Nanobody substitutions against a bacterial heavy-metal-associated domain

The target was a bacterial heavy-metal-associated domain-containing protein.

Target sequence: MKKINIEVGGMTCEHCVARVTKFVKNVKGVVDVNTSLKENKSYIEANDDVSVDSIKSAIEDAGYKPGKYEIK

Starting nanobody, numbered sequentially like the target: EVQLQESGGGLVQAGGSLRLSCAASGRTSSIKGMGWFRQAPGKEREFVAEIFRKNGITYYADSVKGRFTISRDNAKNTVYLQMNSLKPEDTAVYYCAAIPETSPTYKYWGQGTQVTVSS

Predicted structure:
């Protein structure tokens, strides 16, 4: 289990947050997602084999811009 | 350019059902998602539901979860809103809308269809 915190550019409303959350949660192996409009970040808990690239792709598919990330 | 045409609105008693349709025409390959909004008299337009082409992901407003279902017919470039267990507070003009590939926001809008739910 690992935690990925990633910047998400272009979110302007709670609907944006909900959309990002849904797209990231659809990635196989993601367990939990908390997306913050205030911080422009998504806090992700996922299985160890989930790649950050999969998370970035999900954010892009939702129409937003992935940025800097941390794995904890 | 994309054109959206709603149909299926009408008058229905509380507890009843209606199915709305929205047909998209024009440059429909440039649309990544479609959705429904509604506006009751004297109120602001509010989000109802959306569905995305690539992954089929849907999202619903809390006020309609469990009662409304959005679906998509890829072959016809048409989305549907199945509205069950209708309430008088669902009375509104329902608008179809579309999100282009190049934007996270709804850029194309239909003319609206009236849904009236009597008590």

Every structure and binding outcome here was computed, and nothing was measured.

The first step was N55D in the binder's CDR2, and its predicted interface was worse than that of the starting design. N55 had rested against the target's F23, whereas the variant could not be docked with confidence. A carboxylate may have been costly to bury beside an aromatic ring. The starting design remained the current lead.

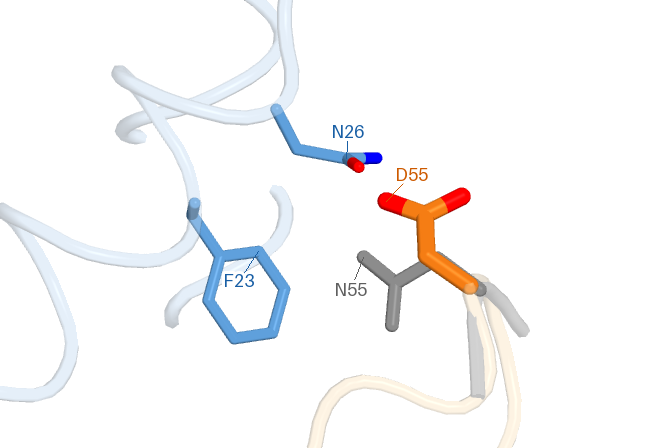
N55D overlaid on the earlier pose near target F23 and N26, with the old side chain gray, the new one orange and target residues blue. Here and below, any dashes link polar atoms that lie close in one sampled model; the discussion ignores those that don't recur across predictions.

Once S29F was made in CDR1, the predicted interaction was about the same as in the current lead. Neither serine nor phenylalanine made a consistent contact with the target, so the added hydrophobic surface apparently had nothing to bury against. The substitution was not kept.

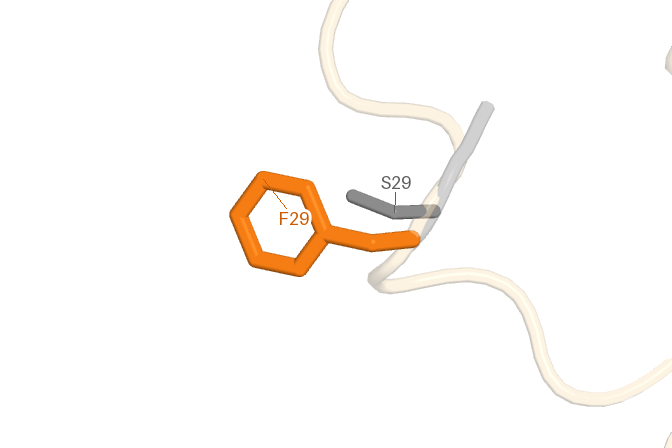
S29F, with no target residue near enough to be drawn.

With Y106I in CDR3, predicted affinity slipped. Y106 had only grazed the target's R19, yet the isoleucine variant had no reliable pose. So faint a contact did not explain the loss, though the tyrosine may have supported the loop's shape. Y106 stayed.

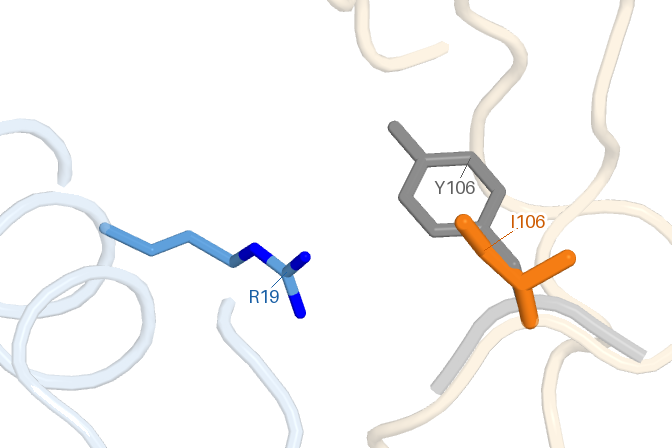
Y106I overlaid on the earlier pose near target R19.

The predicted interface for E50A, in CDR2, was worse than that of the current lead. E50 had made a hydrogen bond to the target's H15 and a salt bridge with its R19, both on a helix. Alanine could supply neither, and no dependable pose emerged, suggesting that the glutamate helped anchor the binder. It was retained.

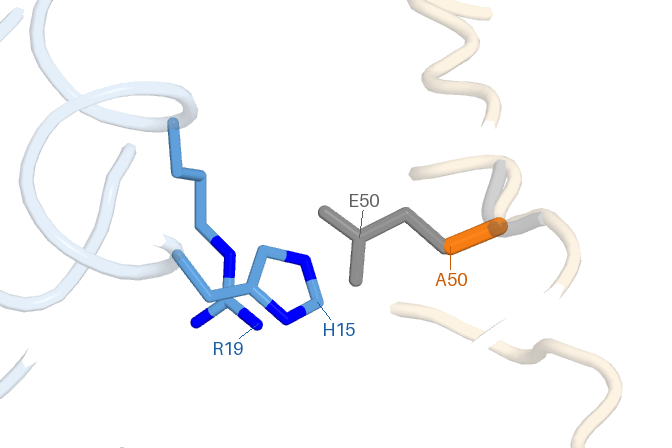
E50A overlaid on the earlier pose near target H15 and R19.

Once E50Y+N55D+P104R was made, the modelled interaction was undermined, and the set was dropped. Besides removing the glutamate and repeating the aspartate, it replaced CDR3's P104, which had lain against the target's Y64 and hydrogen-bonded to its R19 through the backbone. The variant's placement was uncertain, and no one substitution could be blamed.

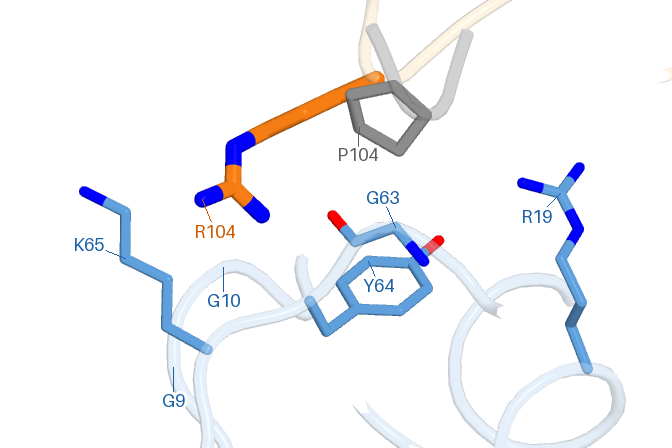
P104R overlaid on the earlier pose near target R19, G63 and Y64.

With K32Y+G33A+S103T, predicted affinity fell, and the current lead stood. In CDR1, K32 had just brushed the target's D61, A62 and G63, while G33 and CDR3's S103 had no lasting contacts. The variant found no convincing pose, which those sparse contacts did little to explain.

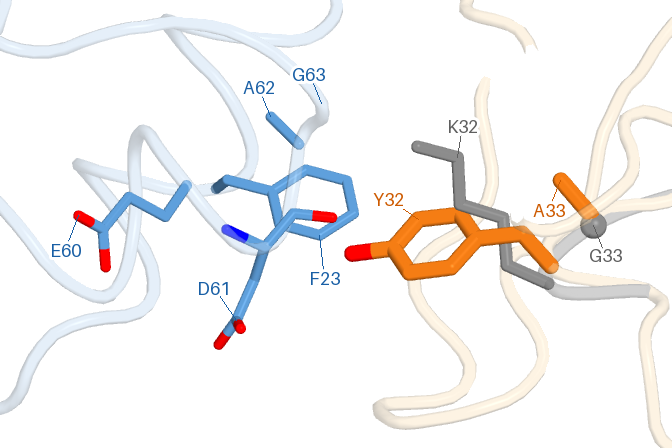
K32Y and G33A overlaid on the earlier pose near target E60, D61, A62 and G63.

The predicted interface for Y59M, in CDR2, was better than that of the current lead. Tyrosine had lain against the target's H15, A18 and K22, whereas methionine settled against A18 and R19. A flexible, nonpolar chain may have fitted this helical surface more closely than a rigid ring. This variant became the current lead.

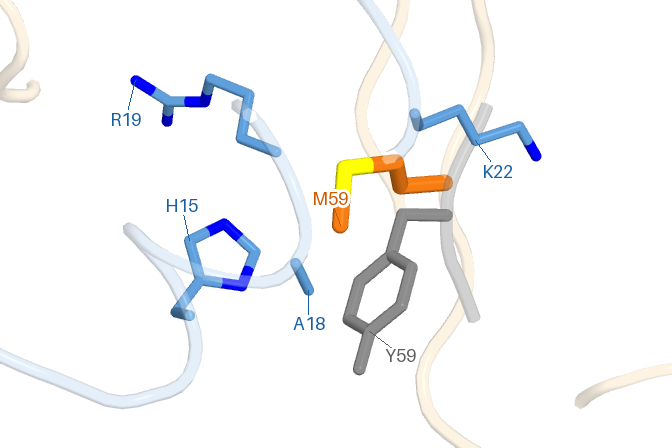
Y59M beside target H15, A18, R19 and K22.

Once N55H+T58P+P104F was made, the predicted interaction was severely undermined, with no trustworthy pose. In the current lead, N55 touched the target's F23, the backbone of CDR2's T58 hydrogen-bonded to its K22, and P104 covered its G63 and Y64. Gaining one proline and losing another could have distorted both loops, but their effects were not separable. None was kept.

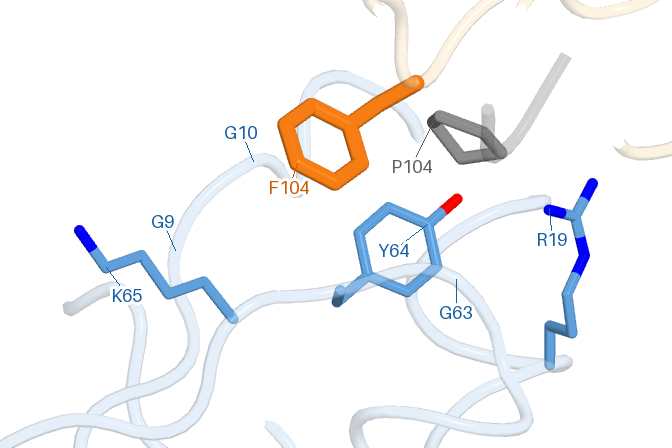
P104F near target R19, G63 and Y64.

With F52Y in CDR2, predicted affinity slipped. Like phenylalanine, tyrosine packed against the target's R19 and F23, and it added a hydrogen bond to R19. The contacts therefore did not explain the decline, although in these surroundings the bond may not have repaid the cost of stripping water from the hydroxyl. F52 stayed.

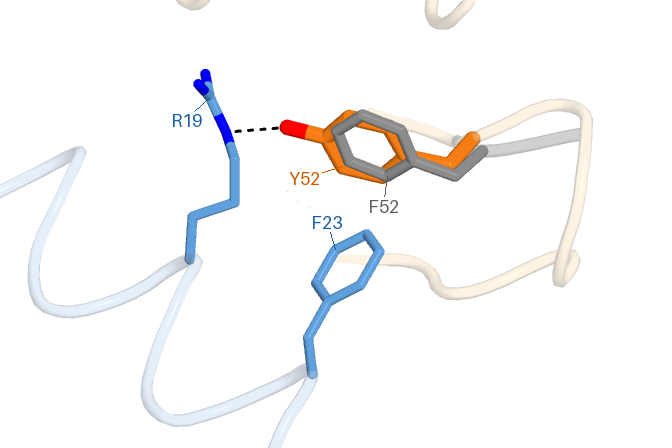
F52Y beside target R19 and F23.

The predicted interface for K32R was far better than that of the current lead. Lysine had only skimmed the target's E60, D61 and G63, but arginine hydrogen-bonded to the backbone of E60 and D61. These residues lay at the end of a helix, where exposed carbonyls plausibly suited arginine's longer reach and multiple donors. The current lead now carried K32R+Y59M.

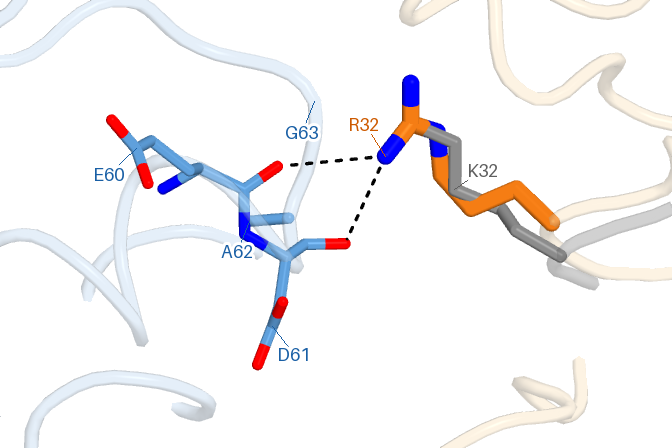
K32R beside target E60, D61, A62 and G63.

Once F52Y+K54H+P104H was made, the modelled interaction was greatly weakened. CDR2's K54 had packed against the target's D61 and formed a salt bridge with it, while H54 made no stable contact. Y52 hydrogen-bonded to the target's R19 but stopped packing against it, and H104 kept the proline's contacts. R32 also lost its bond to the target's E60. These losses may have added up, and the set was discarded.

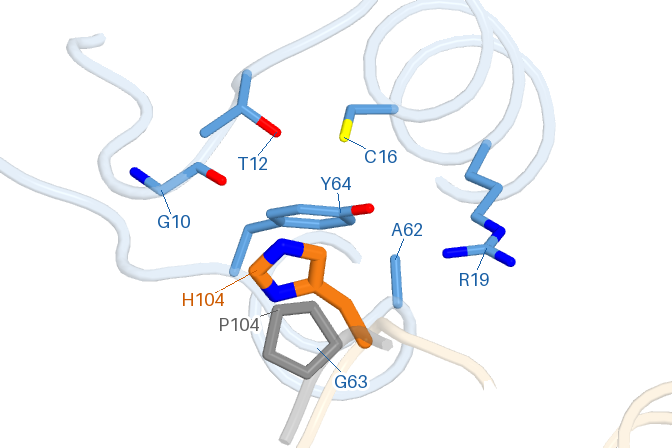
P104H near target R19, G63 and Y64.

With R32N+T58W+I99Q, predicted affinity dropped sharply. The short N32 scarcely reached the target's D61, giving up both of arginine's backbone bonds. W58 retained the backbone bond to the target's K22, and in CDR3, Q99 hydrogen-bonded to the target's R19, which isoleucine had only grazed. Losing arginine was a plausible cause, though not an isolated one. The current lead was unchanged.

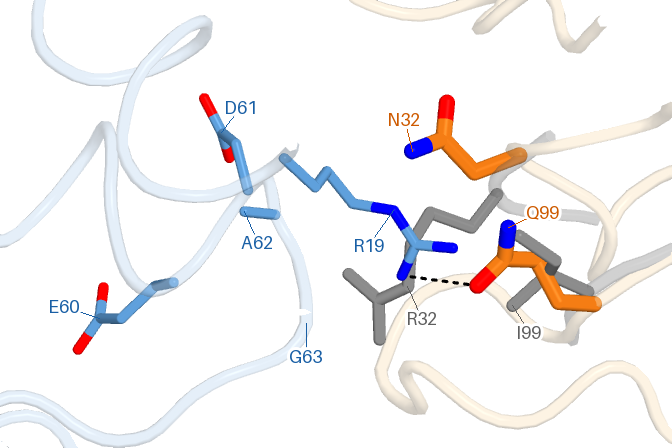
R32N and I99Q near target R19, E60 and D61.

The predicted interface for E50W+F52Y+K54Y was far worse than that of the current lead. It removed the binder's salt bridges to the target's R19 and D61 and introduced bulky rings, leaving no reliable pose. Lost charge pairing and crowding could both have contributed. The set was not carried forward.

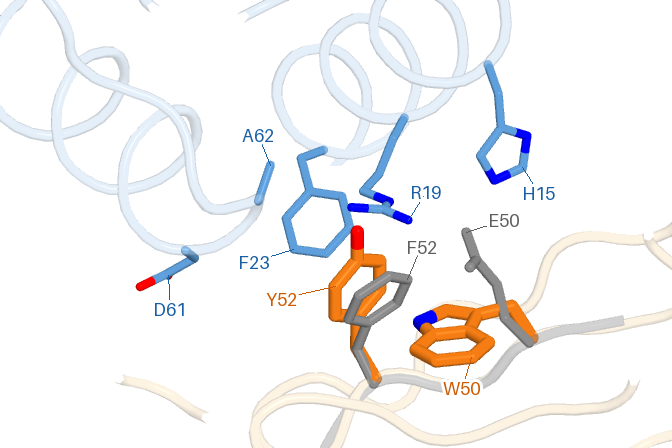
F52Y and E50W overlaid on the earlier pose near target H15, R19 and F23.

Once F52Y was made alone again, now alongside R32, the predicted interaction was undermined. Tyrosine hydrogen-bonded to the target's R19 and still lay against its F23, but gave up phenylalanine's packing on R19. The exchange apparently did not pay, and F52 remained.

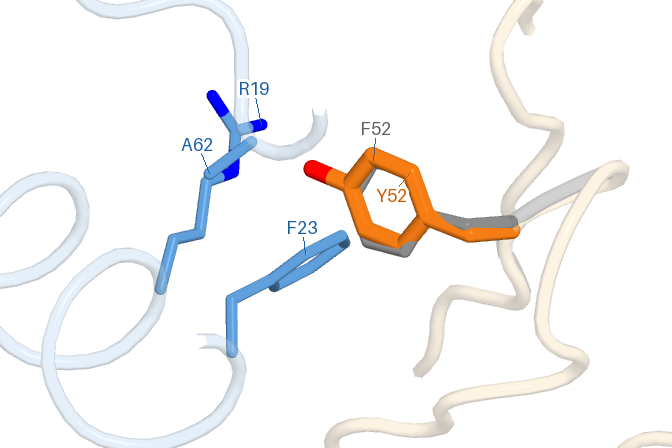
F52Y beside target R19, F23 and A62.

With F52Q, predicted affinity fell steeply, and the substitution was rejected. The ring had packed against the target's R19 and F23, while the glutamine variant could not be placed with confidence. This suggested that the site needed a broad, flat surface that a polar amide could not provide.

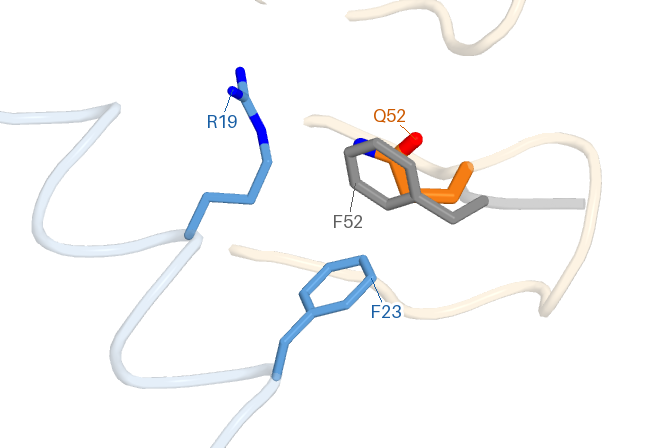
F52Q near target R19 and F23.

The predicted interface for F52Y+N55S+I99M was better than that of the current lead. Y52 hydrogen-bonded to the target's R19 and the backbone of its A62, and packed against F23 and A62. The smaller S55 only brushed the target's F23, while M99 packed against its R19 where isoleucine had hardly reached. M59 gained contact with the target's K22, and K54 lost its packing and salt bridge with the target's D61.

Since F52Y alone had twice lowered predicted affinity, its companions evidently mattered. Serine may have made room for the ring, or methionine may have supplied the gain, but neither was tested alone. All three joined the current lead.

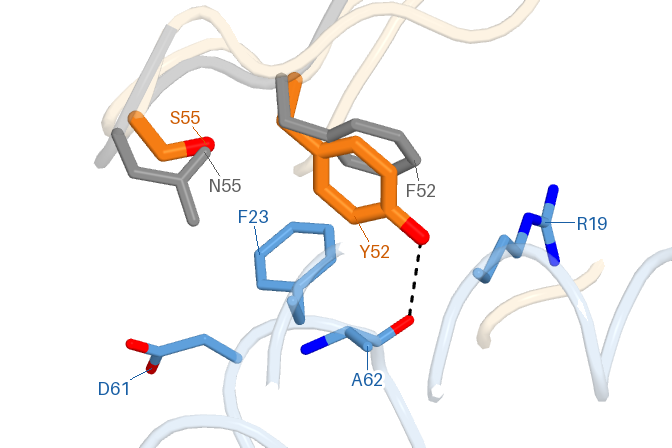
F52Y and N55S near target R19, F23, D61 and A62.

Once Y52R was made, the predicted interaction was badly undermined. Arginine still packed against the target's F23, touched its D61 and bonded to the backbone of D61 and A62, but it brought a positive charge close to the target's R19. S55 gained a hydrogen bond to the target's D61, while R32, E50 and T58 lost theirs to the target's D61, H15 and K22, respectively. Repulsion probably shifted the interface, and Y52 stayed.

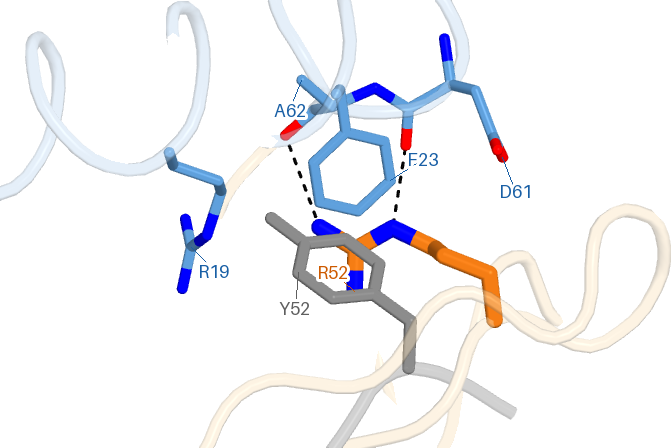
Y52R beside target R19, F23, D61 and A62.

With Y52F+M99R+P104F, predicted affinity plunged, and no credible pose remained. The set removed tyrosine's hydroxyl, replaced the proline lying on the target's G63 and Y64, and put a positive charge where methionine had touched the target's R19. Repulsion was again plausible but could not be singled out. The current lead held.

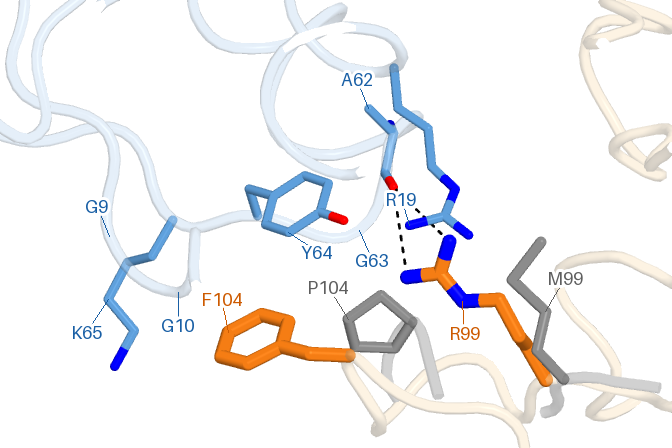
P104F and M99R near target R19, G63 and Y64.

The predicted interface for R32K+Y52F+P104K was far worse than that of the current lead. K32 merely grazed the target's G63, losing the bonds to its E60 and D61. F52 packed against the target's R19 and F23 without tyrosine's hydrogen bonds. K104 touched the target's G63 but lost its Y64 and the backbone bond to its R19, and M99 also came away from that arginine. The damage appeared widely shared, and the set was dropped.

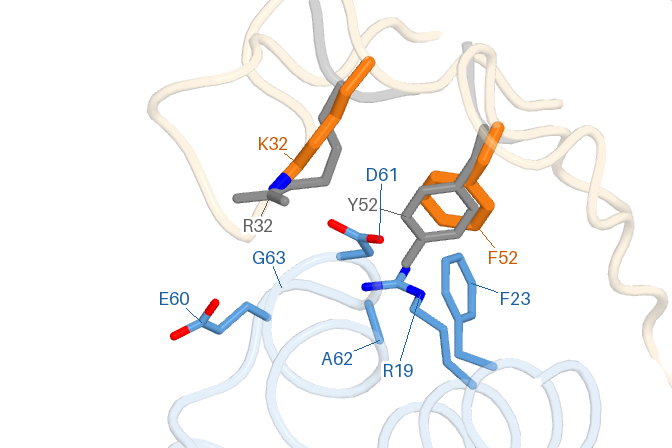
Y52F and R32K near target R19, F23, E60 and D61.

The best design overall carried K32R+F52Y+N55S+Y59M+I99M. Its interface was modelled with confidence and predicted to be far better than the starting one.

Final sequence: EVQLQESGGGLVQAGGSLRLSCAASGRTSSIRGMGWFRQAPGKEREFVAEIYRKSGITMYADSVKGRFTISRDNAKNTVYLQMNSLKPEDTAVYYCAAMPETSPTYKYWGQGTQVTVSS

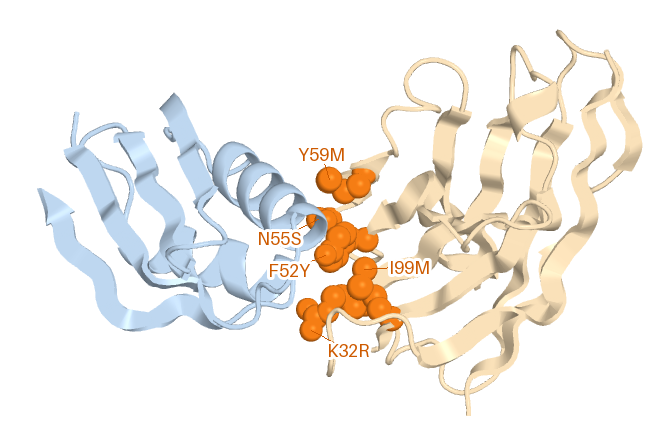
The final complex, with the target pale blue, the binder pale orange and side chains that differ from the start as orange spheres.

Against this target, the predictions favored a binder that surrounded the target's R19. E50 paired with its charge and hydrogen-bonded to the target's H15, while Y52, M99 and the backbone of P104 supplied further contacts. Position 52 needed an aromatic ring against the target's F23, with tyrosine favored only in the company of S55 and M99. At binder position 32, arginine reaching the backbone of the target's E60 and D61 gave the largest predicted gain from one substitution.

Along the target's helix, the predictions favored methionine at binder position 59, which finally lay against the target's H15, A18 and K22. Framework F47 covered the target's H15, and I57 its K22, F23 and N26, though neither was varied. T58 added a backbone bond to the target's K22. P104, on the target's G63 and Y64, seemed worth keeping, but it was only ever replaced in combinations. The salt bridge from K54 proved dispensable in the final design.

The predictions argued against removing E50, placing positive charge beside the target's R19, and using glutamine at binder position 52, aspartate at 55 or isoleucine at 106. Extra bulk at position 29, away from the target, brought no predicted benefit.